# A nanobody against the helical face of ClpS

The surface this nanobody covers on ClpS, the ATP-dependent Clp protease adapter protein from Nitrospirota, is mostly helical and mixes nonpolar side chains with charged ones and histidines. All structures here are computed, and every verdict on binding is a prediction drawn from a modeled interface rather than a measurement.

Target sequence: MTPLLLPDTRIESREDSQIEQIPLYKIIFLNDDVTTMDFVVKILILVFKREKMTAVRLMLDVHHNGSAVVDVMPLEQAEFRQQQTHSMARKAGYPLRCIIEPA

Starting nanobody: EVQLVESGGGLVQAGGSLRLSCVASGITIGDGALAWYRQPPGNERDWVATIYEDVTLYADSVKGRFTVSRDNAKNTLYLQMNSLEPEDTATYYCWDYRRKIWGQGTLVTVSS

Predicted starting complex, target first:
């Protein structure tokens, strides 16, 4: 008996490329009474690549609400940016904290 | 001694205009971050406007009516308030983000 099923030879589009569910994480800046507005804006521009107007708006959100989500990215990237932020803050003498939560 | 002193408040009819000033002494305000806040009678202090370098941001309730600016030669922050409404009645304060200091406030009363 010969198997009658043959591989499908149709030319297919790339629609079955992997659709990965990449979990995303929020990066949340926490307000404190020591870190200056200038420093927070600098971090948002240098580390998170935010445009200046957006960085200022995010800093105001942190100031007014106690915290704000400043970006969303995969966990490994979020952890890298968090470490970068904390390292730069501590070197400059600031207690700035950011935390990571599932999006 | 670092000090912020507001002036220019007063009584004005609805639809009118006022310009508030906040003069800094003991520091040069330069391009630093400064803001206007206001406290309506019996309410919490609300954000009005912020200036930081060439960026200005406004609360939705004042957008299009108020303009924040500064004059570095006079070391002064301004708030131009146009088309005033009774809801704009408040004590207006300037705020220095870097030094975390308030001015004493200037009262604005808008009558109907």
């Amino acid at each position: 008996m010969t198997p009658l099923l043959l591989p499908d030879t149709r030319i297919e589009s790339r629609e079955d490329s992997q659709i990965e569910q990449i979990p995303l994480y929020k990066i949340i800046f926490l307000n404190d009474d020591v870190t200056t507005m200038d420093f927070v804006v600098k971090i948002l521009i240098l580390v998170f690549k935010r445009e200046k107007m957006t960085a200022v708006r995010l800093m105001l959100d942190v100031h007014h609400n106690g915290s704000a989500v400043v970006d969303v990215m995969p966990l490994e990237q979020a952890e890298f940016r968090q470490q970068q932020t904390h390292s730069m803050a501590r070197k400059a003498g600031y207690p700035l904290r950011c935390i990571i939560e599932p999006a | 001694e670092v000090q912020l002193v507001e002036s220019g408040g007063g009584l004005v009819q609805a639809g009118g205009s006022l310009r508030l000033s906040c003069v800094a002494s003991g520091i040069t305000i330069g391009d630093g971050a400064l803001a206007w806040y206001r406290q309506p009678p019996g309410n919490e202090r609300d954000w009005v406007a912020t200036i930081y370098e060439d960026v200005t941001l406004y609360a939705d309730s004042v957008k299009g009516r108020f303009t924040v600016s500064r004059d570095n030669a006079k070391n002064t922050l301004y708030l131009q308030m146009n088309s005033l409404e009774p809801e704009d009645t408040a004590t207006y304060y300037c705020w220095d983000y870097r030094r975390k200091i308030w001015g004493q406030g200037t009262l604005v009363t808008v009558s109907s």

Residues are numbered sequentially along each chain, without an antibody numbering scheme. At the start, the binder's CDR2 lies across the target's Asp38, Val41, Lys52, Val56, Arg57 and Leu60. CDR1 and CDR3 meet the target's Met37, and the framework reaches its His63 and His64. Each step mutates the best design so far and is compared with it.

## CDR2 along the helices

What does Tyr52Leu + Leu57Met do? Predicted binding is greatly reduced. The binder's Tyr52 hydrogen-bonds to the target's Asp38 and rests against Asp38, Val41 and Val56, while its Leu57 covers the target's Val56, Arg57 and Leu60. Leucine cannot make that hydrogen bond, and methionine is more flexible than leucine. The variant cannot be placed reliably, so its contacts are unknown, and either mutation could be responsible.

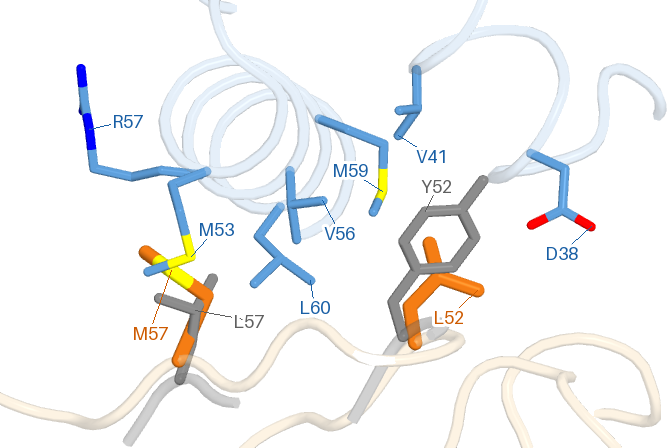
Tyr52Leu + Leu57Met near the target's Asp38, Val41, Val56, Arg57 and Leu60, with old side chains gray, new ones orange and target residues blue. In every panel, a dashed line is a polar contact in that particular model; the discussion ignores those that don't recur across predictions.

How does Leu57Asp fare? It is predicted to be harmful. The aspartate forms a salt bridge with the target's Arg57, but gives up leucine's packing and sits near the like charge of the target's Asp61. Elsewhere, the binder's Tyr52 gains contact with Met59 and its Thr56 backbone bonds to Arg57, while its Tyr37 loses a hydrogen bond to His64 and packing on Lys52 and Leu60 slips. The salt bridge apparently cannot repay these costs.

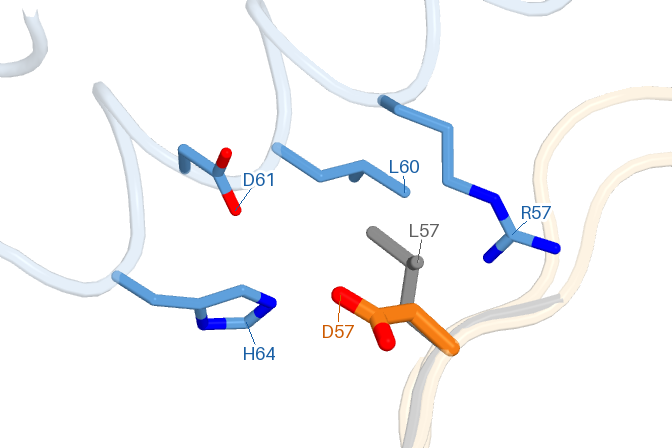
Leu57Asp with the target's Arg57, Leu60, Asp61 and His64, the old binder laid onto the new pose.

What happens with Val55Asn? The mutation is predicted to destabilize the complex severely. Valine lies against the target's Lys52 and Val56, and the asparagine variant finds no dependable binding position. A polar amide may be a poor partner for the hydrocarbon parts of those residues. The starting design stays in place.

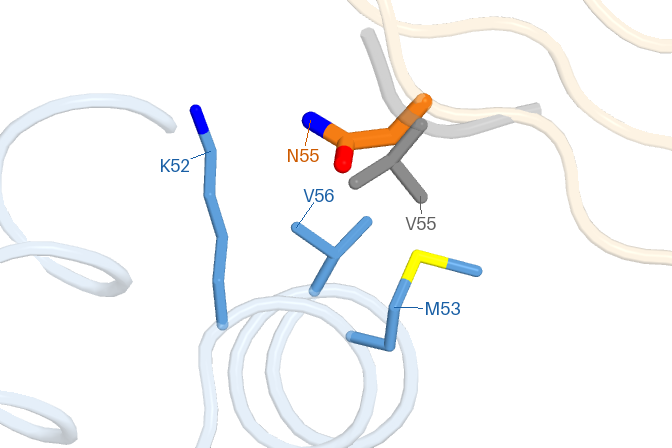
Val55Asn beside the target's Lys52, Met53 and Val56.

## CDR1 beside the target's Met37

What is the effect of Ala33Ile? It is predicted to be helpful, and it is carried forward. Both alanine and isoleucine touch the target's Met37, so the partner stays the same. The larger side chain may fill the space beside the methionine more completely.

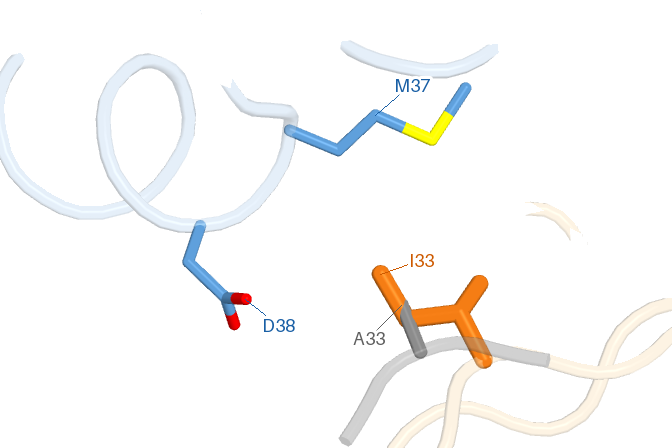
Ala33Ile beside the target's Met37 and Asp38.

And Ile33Asn at the same position? Predicted binding is essentially unchanged. Asparagine also leans on the target's Met37, and the binder's Tyr37 picks up packing against His64. Since a polar residue does about as well, size may matter more here than hydrophobicity. Isoleucine is retained.

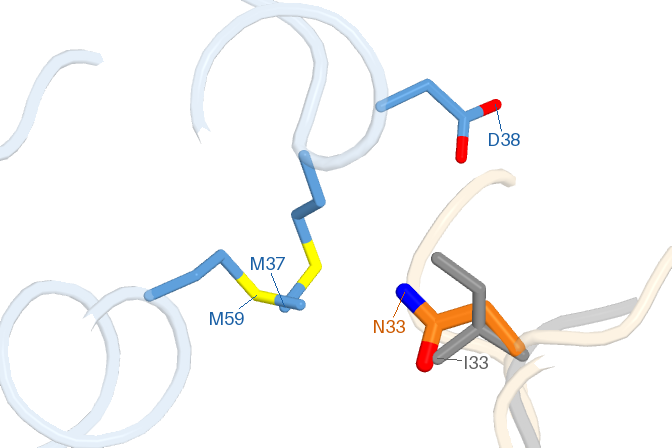
Ile33Asn near the target's Met37, Asp38 and Met59.

## CDR2 around the target's Lys52 and Val56

What follows from Val55Tyr? Predicted binding is sharply reduced. In the best design so far, valine nestles against the target's Lys52, Met53 and Val56. With tyrosine, no trustworthy arrangement emerges, perhaps because the ring needs more room than this spot offers.

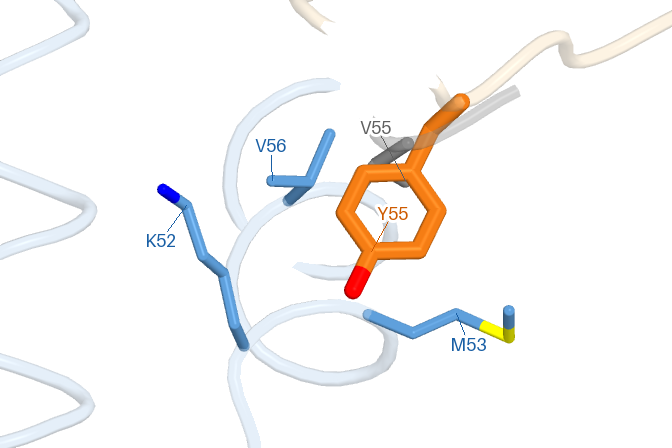
Val55Tyr beside the target's Lys52, Met53 and Val56.

How does the pair Tyr52Asp + Asp54Glu perform? It is predicted to be very harmful, and the variant's placement is uncertain. Aspartate at binder position 52 removes the ring that covers the target's Val41 and Val56 and could bring a repelling charge toward Asp38. Glutamate lengthens the binder's Asp54, which forms a salt bridge with the target's Lys52. This step alone cannot separate the two effects.

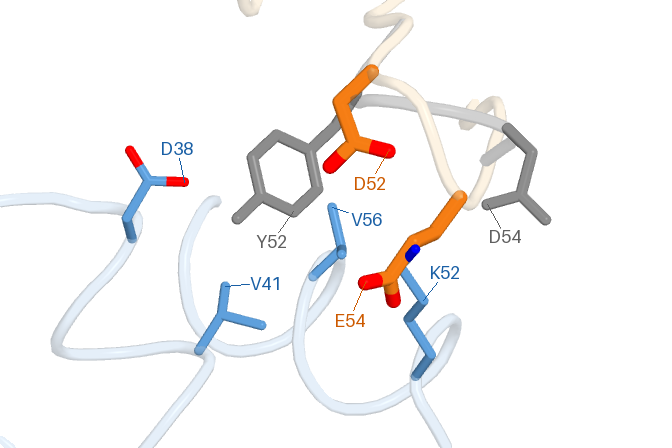
Tyr52Asp + Asp54Glu with the target's Asp38, Val41, Lys52 and Val56, the variant laid onto the earlier design's pose.

What does Asp54Glu do by itself? It is predicted to be harmless, though with no clear gain, so aspartate stays. Glutamate keeps the salt bridge to the target's Lys52 and also packs against it. The flexible lysine seems to accept either acid, which points to Tyr52Asp as the likely cause of the previous loss.

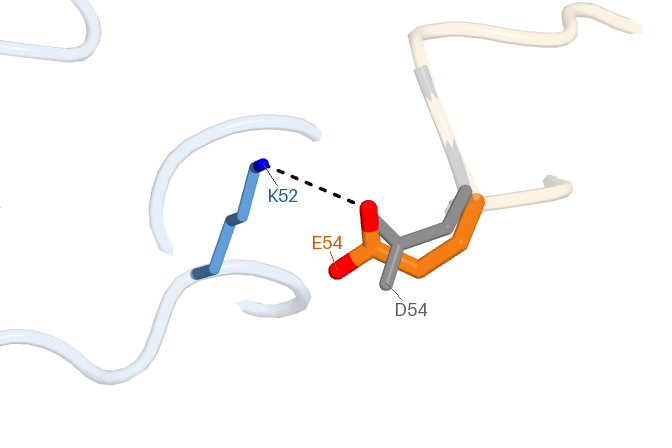
Asp54Glu beside the target's Lys52.

Where does Val55Trp lead? The complex is predicted to be strongly destabilized. Valine's fit against the target's Lys52, Met53 and Val56 gives way to a model too uncertain to interpret. Tryptophan is largely nonpolar, so its bulk is the more plausible difficulty.

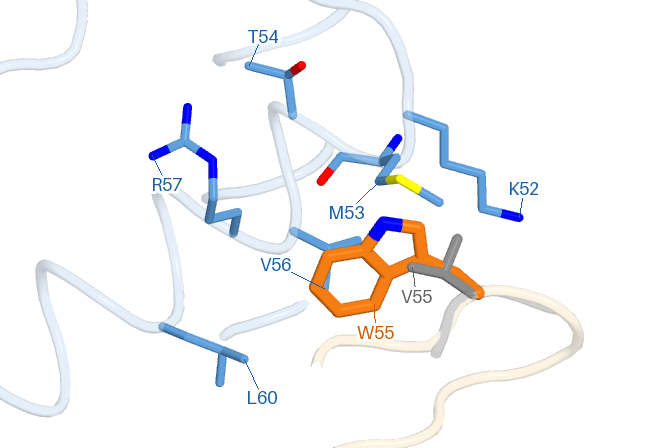
Val55Trp near the target's Lys52, Met53, Val56, Arg57 and Leu60, the variant laid onto the earlier design's pose.

What comes of Tyr52Trp + Leu57Asp? Predicted binding is much reduced, with no reliable placement. Tryptophan swaps the hydroxyl-bearing tyrosine at the target's Asp38 for a broader ring, while aspartate replaces leucine's nonpolar contact with the target's Val56 and Arg57. Leu57Asp was already unfavorable in the starting design, so the tryptophan's share is unclear.

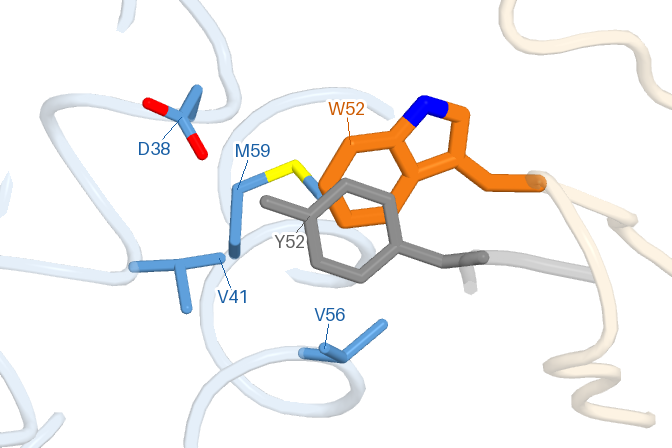
Tyr52Trp near the target's Asp38, Val41, Val56 and Met59.

How does the interface respond to Val55Pro? The mutation is predicted to be highly harmful. Proline is close to valine in size, yet the variant has no convincing fit on the target. Its ring restricts the backbone and removes an amide hydrogen, which may distort the loop facing the target's Lys52, Met53 and Val56.

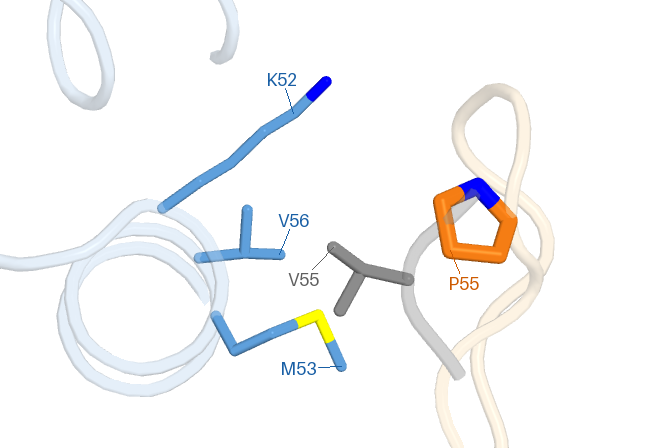
Val55Pro beside the target's Lys52, Met53 and Val56.

What about Tyr52Phe + Val55Ile? Together they are predicted to destabilize the complex markedly, leaving its geometry unresolved. Phenylalanine lacks the hydroxyl for bonding to the target's Asp38, and isoleucine adds a carbon where valine meets Lys52, Met53 and Val56. Either small change could upset a close fit, but neither is tested alone. The Ala33Ile design remains the best so far.

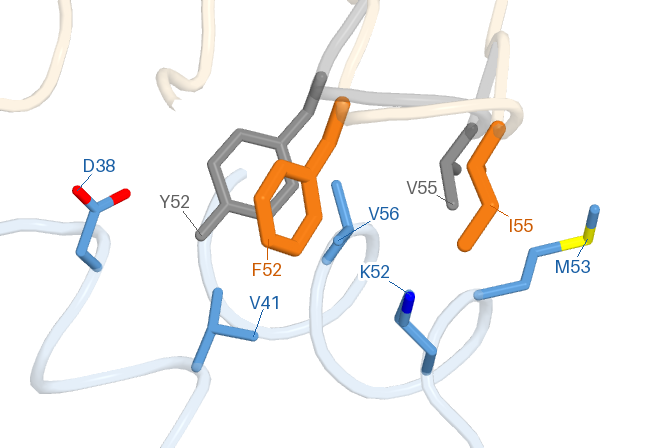
Tyr52Phe + Val55Ile with the target's Asp38, Val41, Lys52, Met53 and Val56.

## The flanks of CDR2

What does Thr56Ile bring? Predicted binding is improved, and the mutation joins Ala33Ile in the best design so far. Threonine only grazes the target's Met53, and isoleucine makes no lasting contact with the target. The contacts do not explain the gain, though an effect on loop shape is possible.

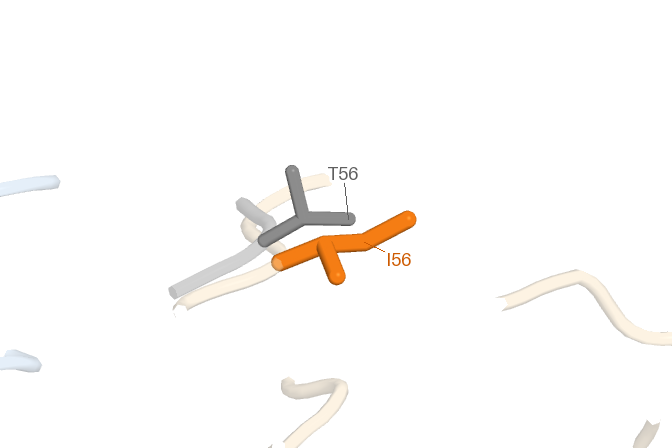
Thr56Ile, with no target residue close enough to be drawn.

What is the result of Thr50Ser? It is predicted to be harmful, so threonine stays. Threonine presses on the target's Leu60, whereas serine merely brushes it. The missing methyl group probably supplies useful nonpolar contact.

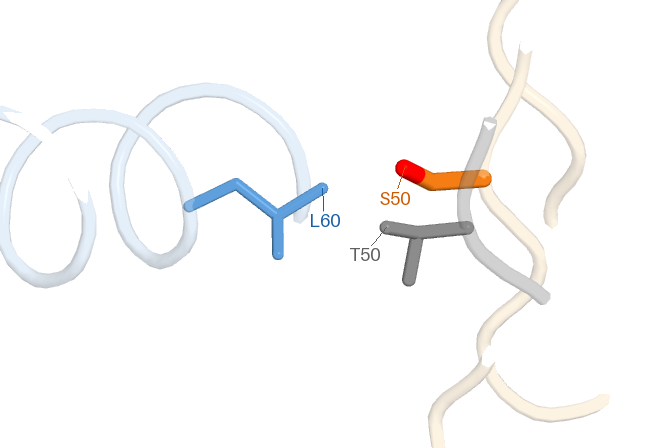
Thr50Ser beside the target's Leu60.

## CDR3 and CDR1 near the target's Met37 and Asp38

How does Arg98Pro turn out? Predicted binding is reduced, and arginine is kept. Arginine forms a salt bridge with the target's Asp38, while proline has no persistent target contact. Losing the charge pair is the simplest explanation, although proline may also reshape CDR3.

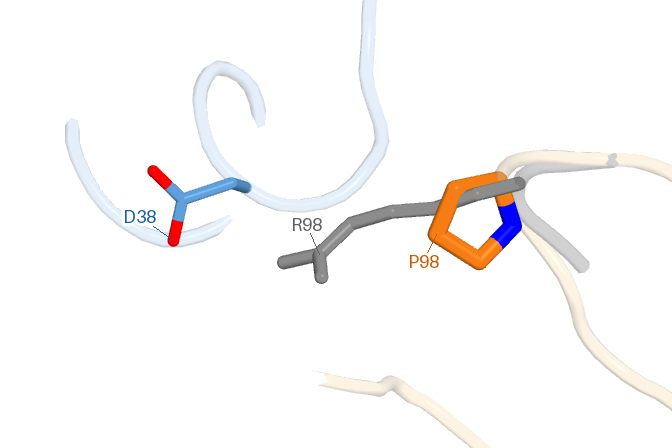
Arg98Pro near the target's Asp38.

What changes with Ile29Val + Ile33Leu? The pair is predicted to stabilize the complex, and both are carried forward. Binder position 29 has no steady contact before or after, and leucine, like isoleucine, rests on the target's Met37. The binder's Glu53 also no longer lies close to the like charge of the target's Asp38. Less repulsion or a better fit to Met37 could contribute, but neither mutation can be credited alone.

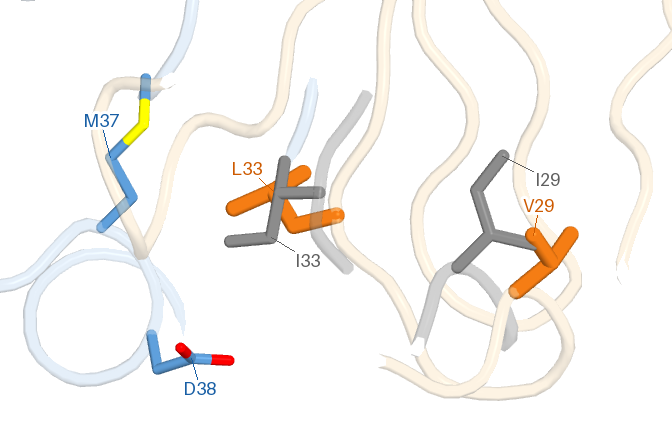
Ile29Val + Ile33Leu, with the target's Met37 and Asp38.

## The whole interface

The overall best design differs from the start by Ile29Val + Ala33Leu + Thr56Ile. Its predicted binding is greatly improved, and its interface is modeled with confidence.

Final nanobody: EVQLVESGGGLVQAGGSLRLSCVASGITVGDGLLAWYRQPPGNERDWVATIYEDVILYADSVKGRFTVSRDNAKNTLYLQMNSLEPEDTATYYCWDYRRKIWGQGTLVTVSS

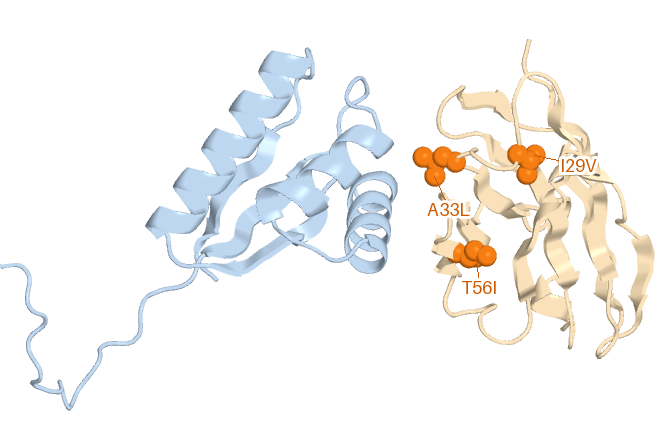
The final complex, with the target pale blue, the binder pale orange and side chains that differ from the start as orange spheres.

## What this target wants from a binder

The predictions favor keeping the center of CDR2 intact. Binder Tyr52 offers a hydroxyl to the target's Asp38 and a ring to Val41 and Val56; every variant replacing it fares much worse, though each carries a second mutation. Binder position 55 favors compact, nonpolar valine, while binder Thr50 and Leu57 supply nonpolar contact along the target's Val56, Arg57 and Leu60.

Around this center, the models favor complementary charges: binder Glu53 and either acid at position 54 for the target's Lys52, and binder Arg98 for Asp38. The target's Met37 appears to prefer something larger than alanine at binder position 33, with leucine there in the best design, alongside Val29 and Ile56, which make no steady target contact. Binder Tyr37, Trp47 and Tyr97 provide aromatic contacts across the target's Met37, Leu60, His63 and His64, but are never varied.

On the binder, the predictions argue against asparagine, proline or large aromatic residues at position 55, aspartate at 57, serine at 50 and proline at 98.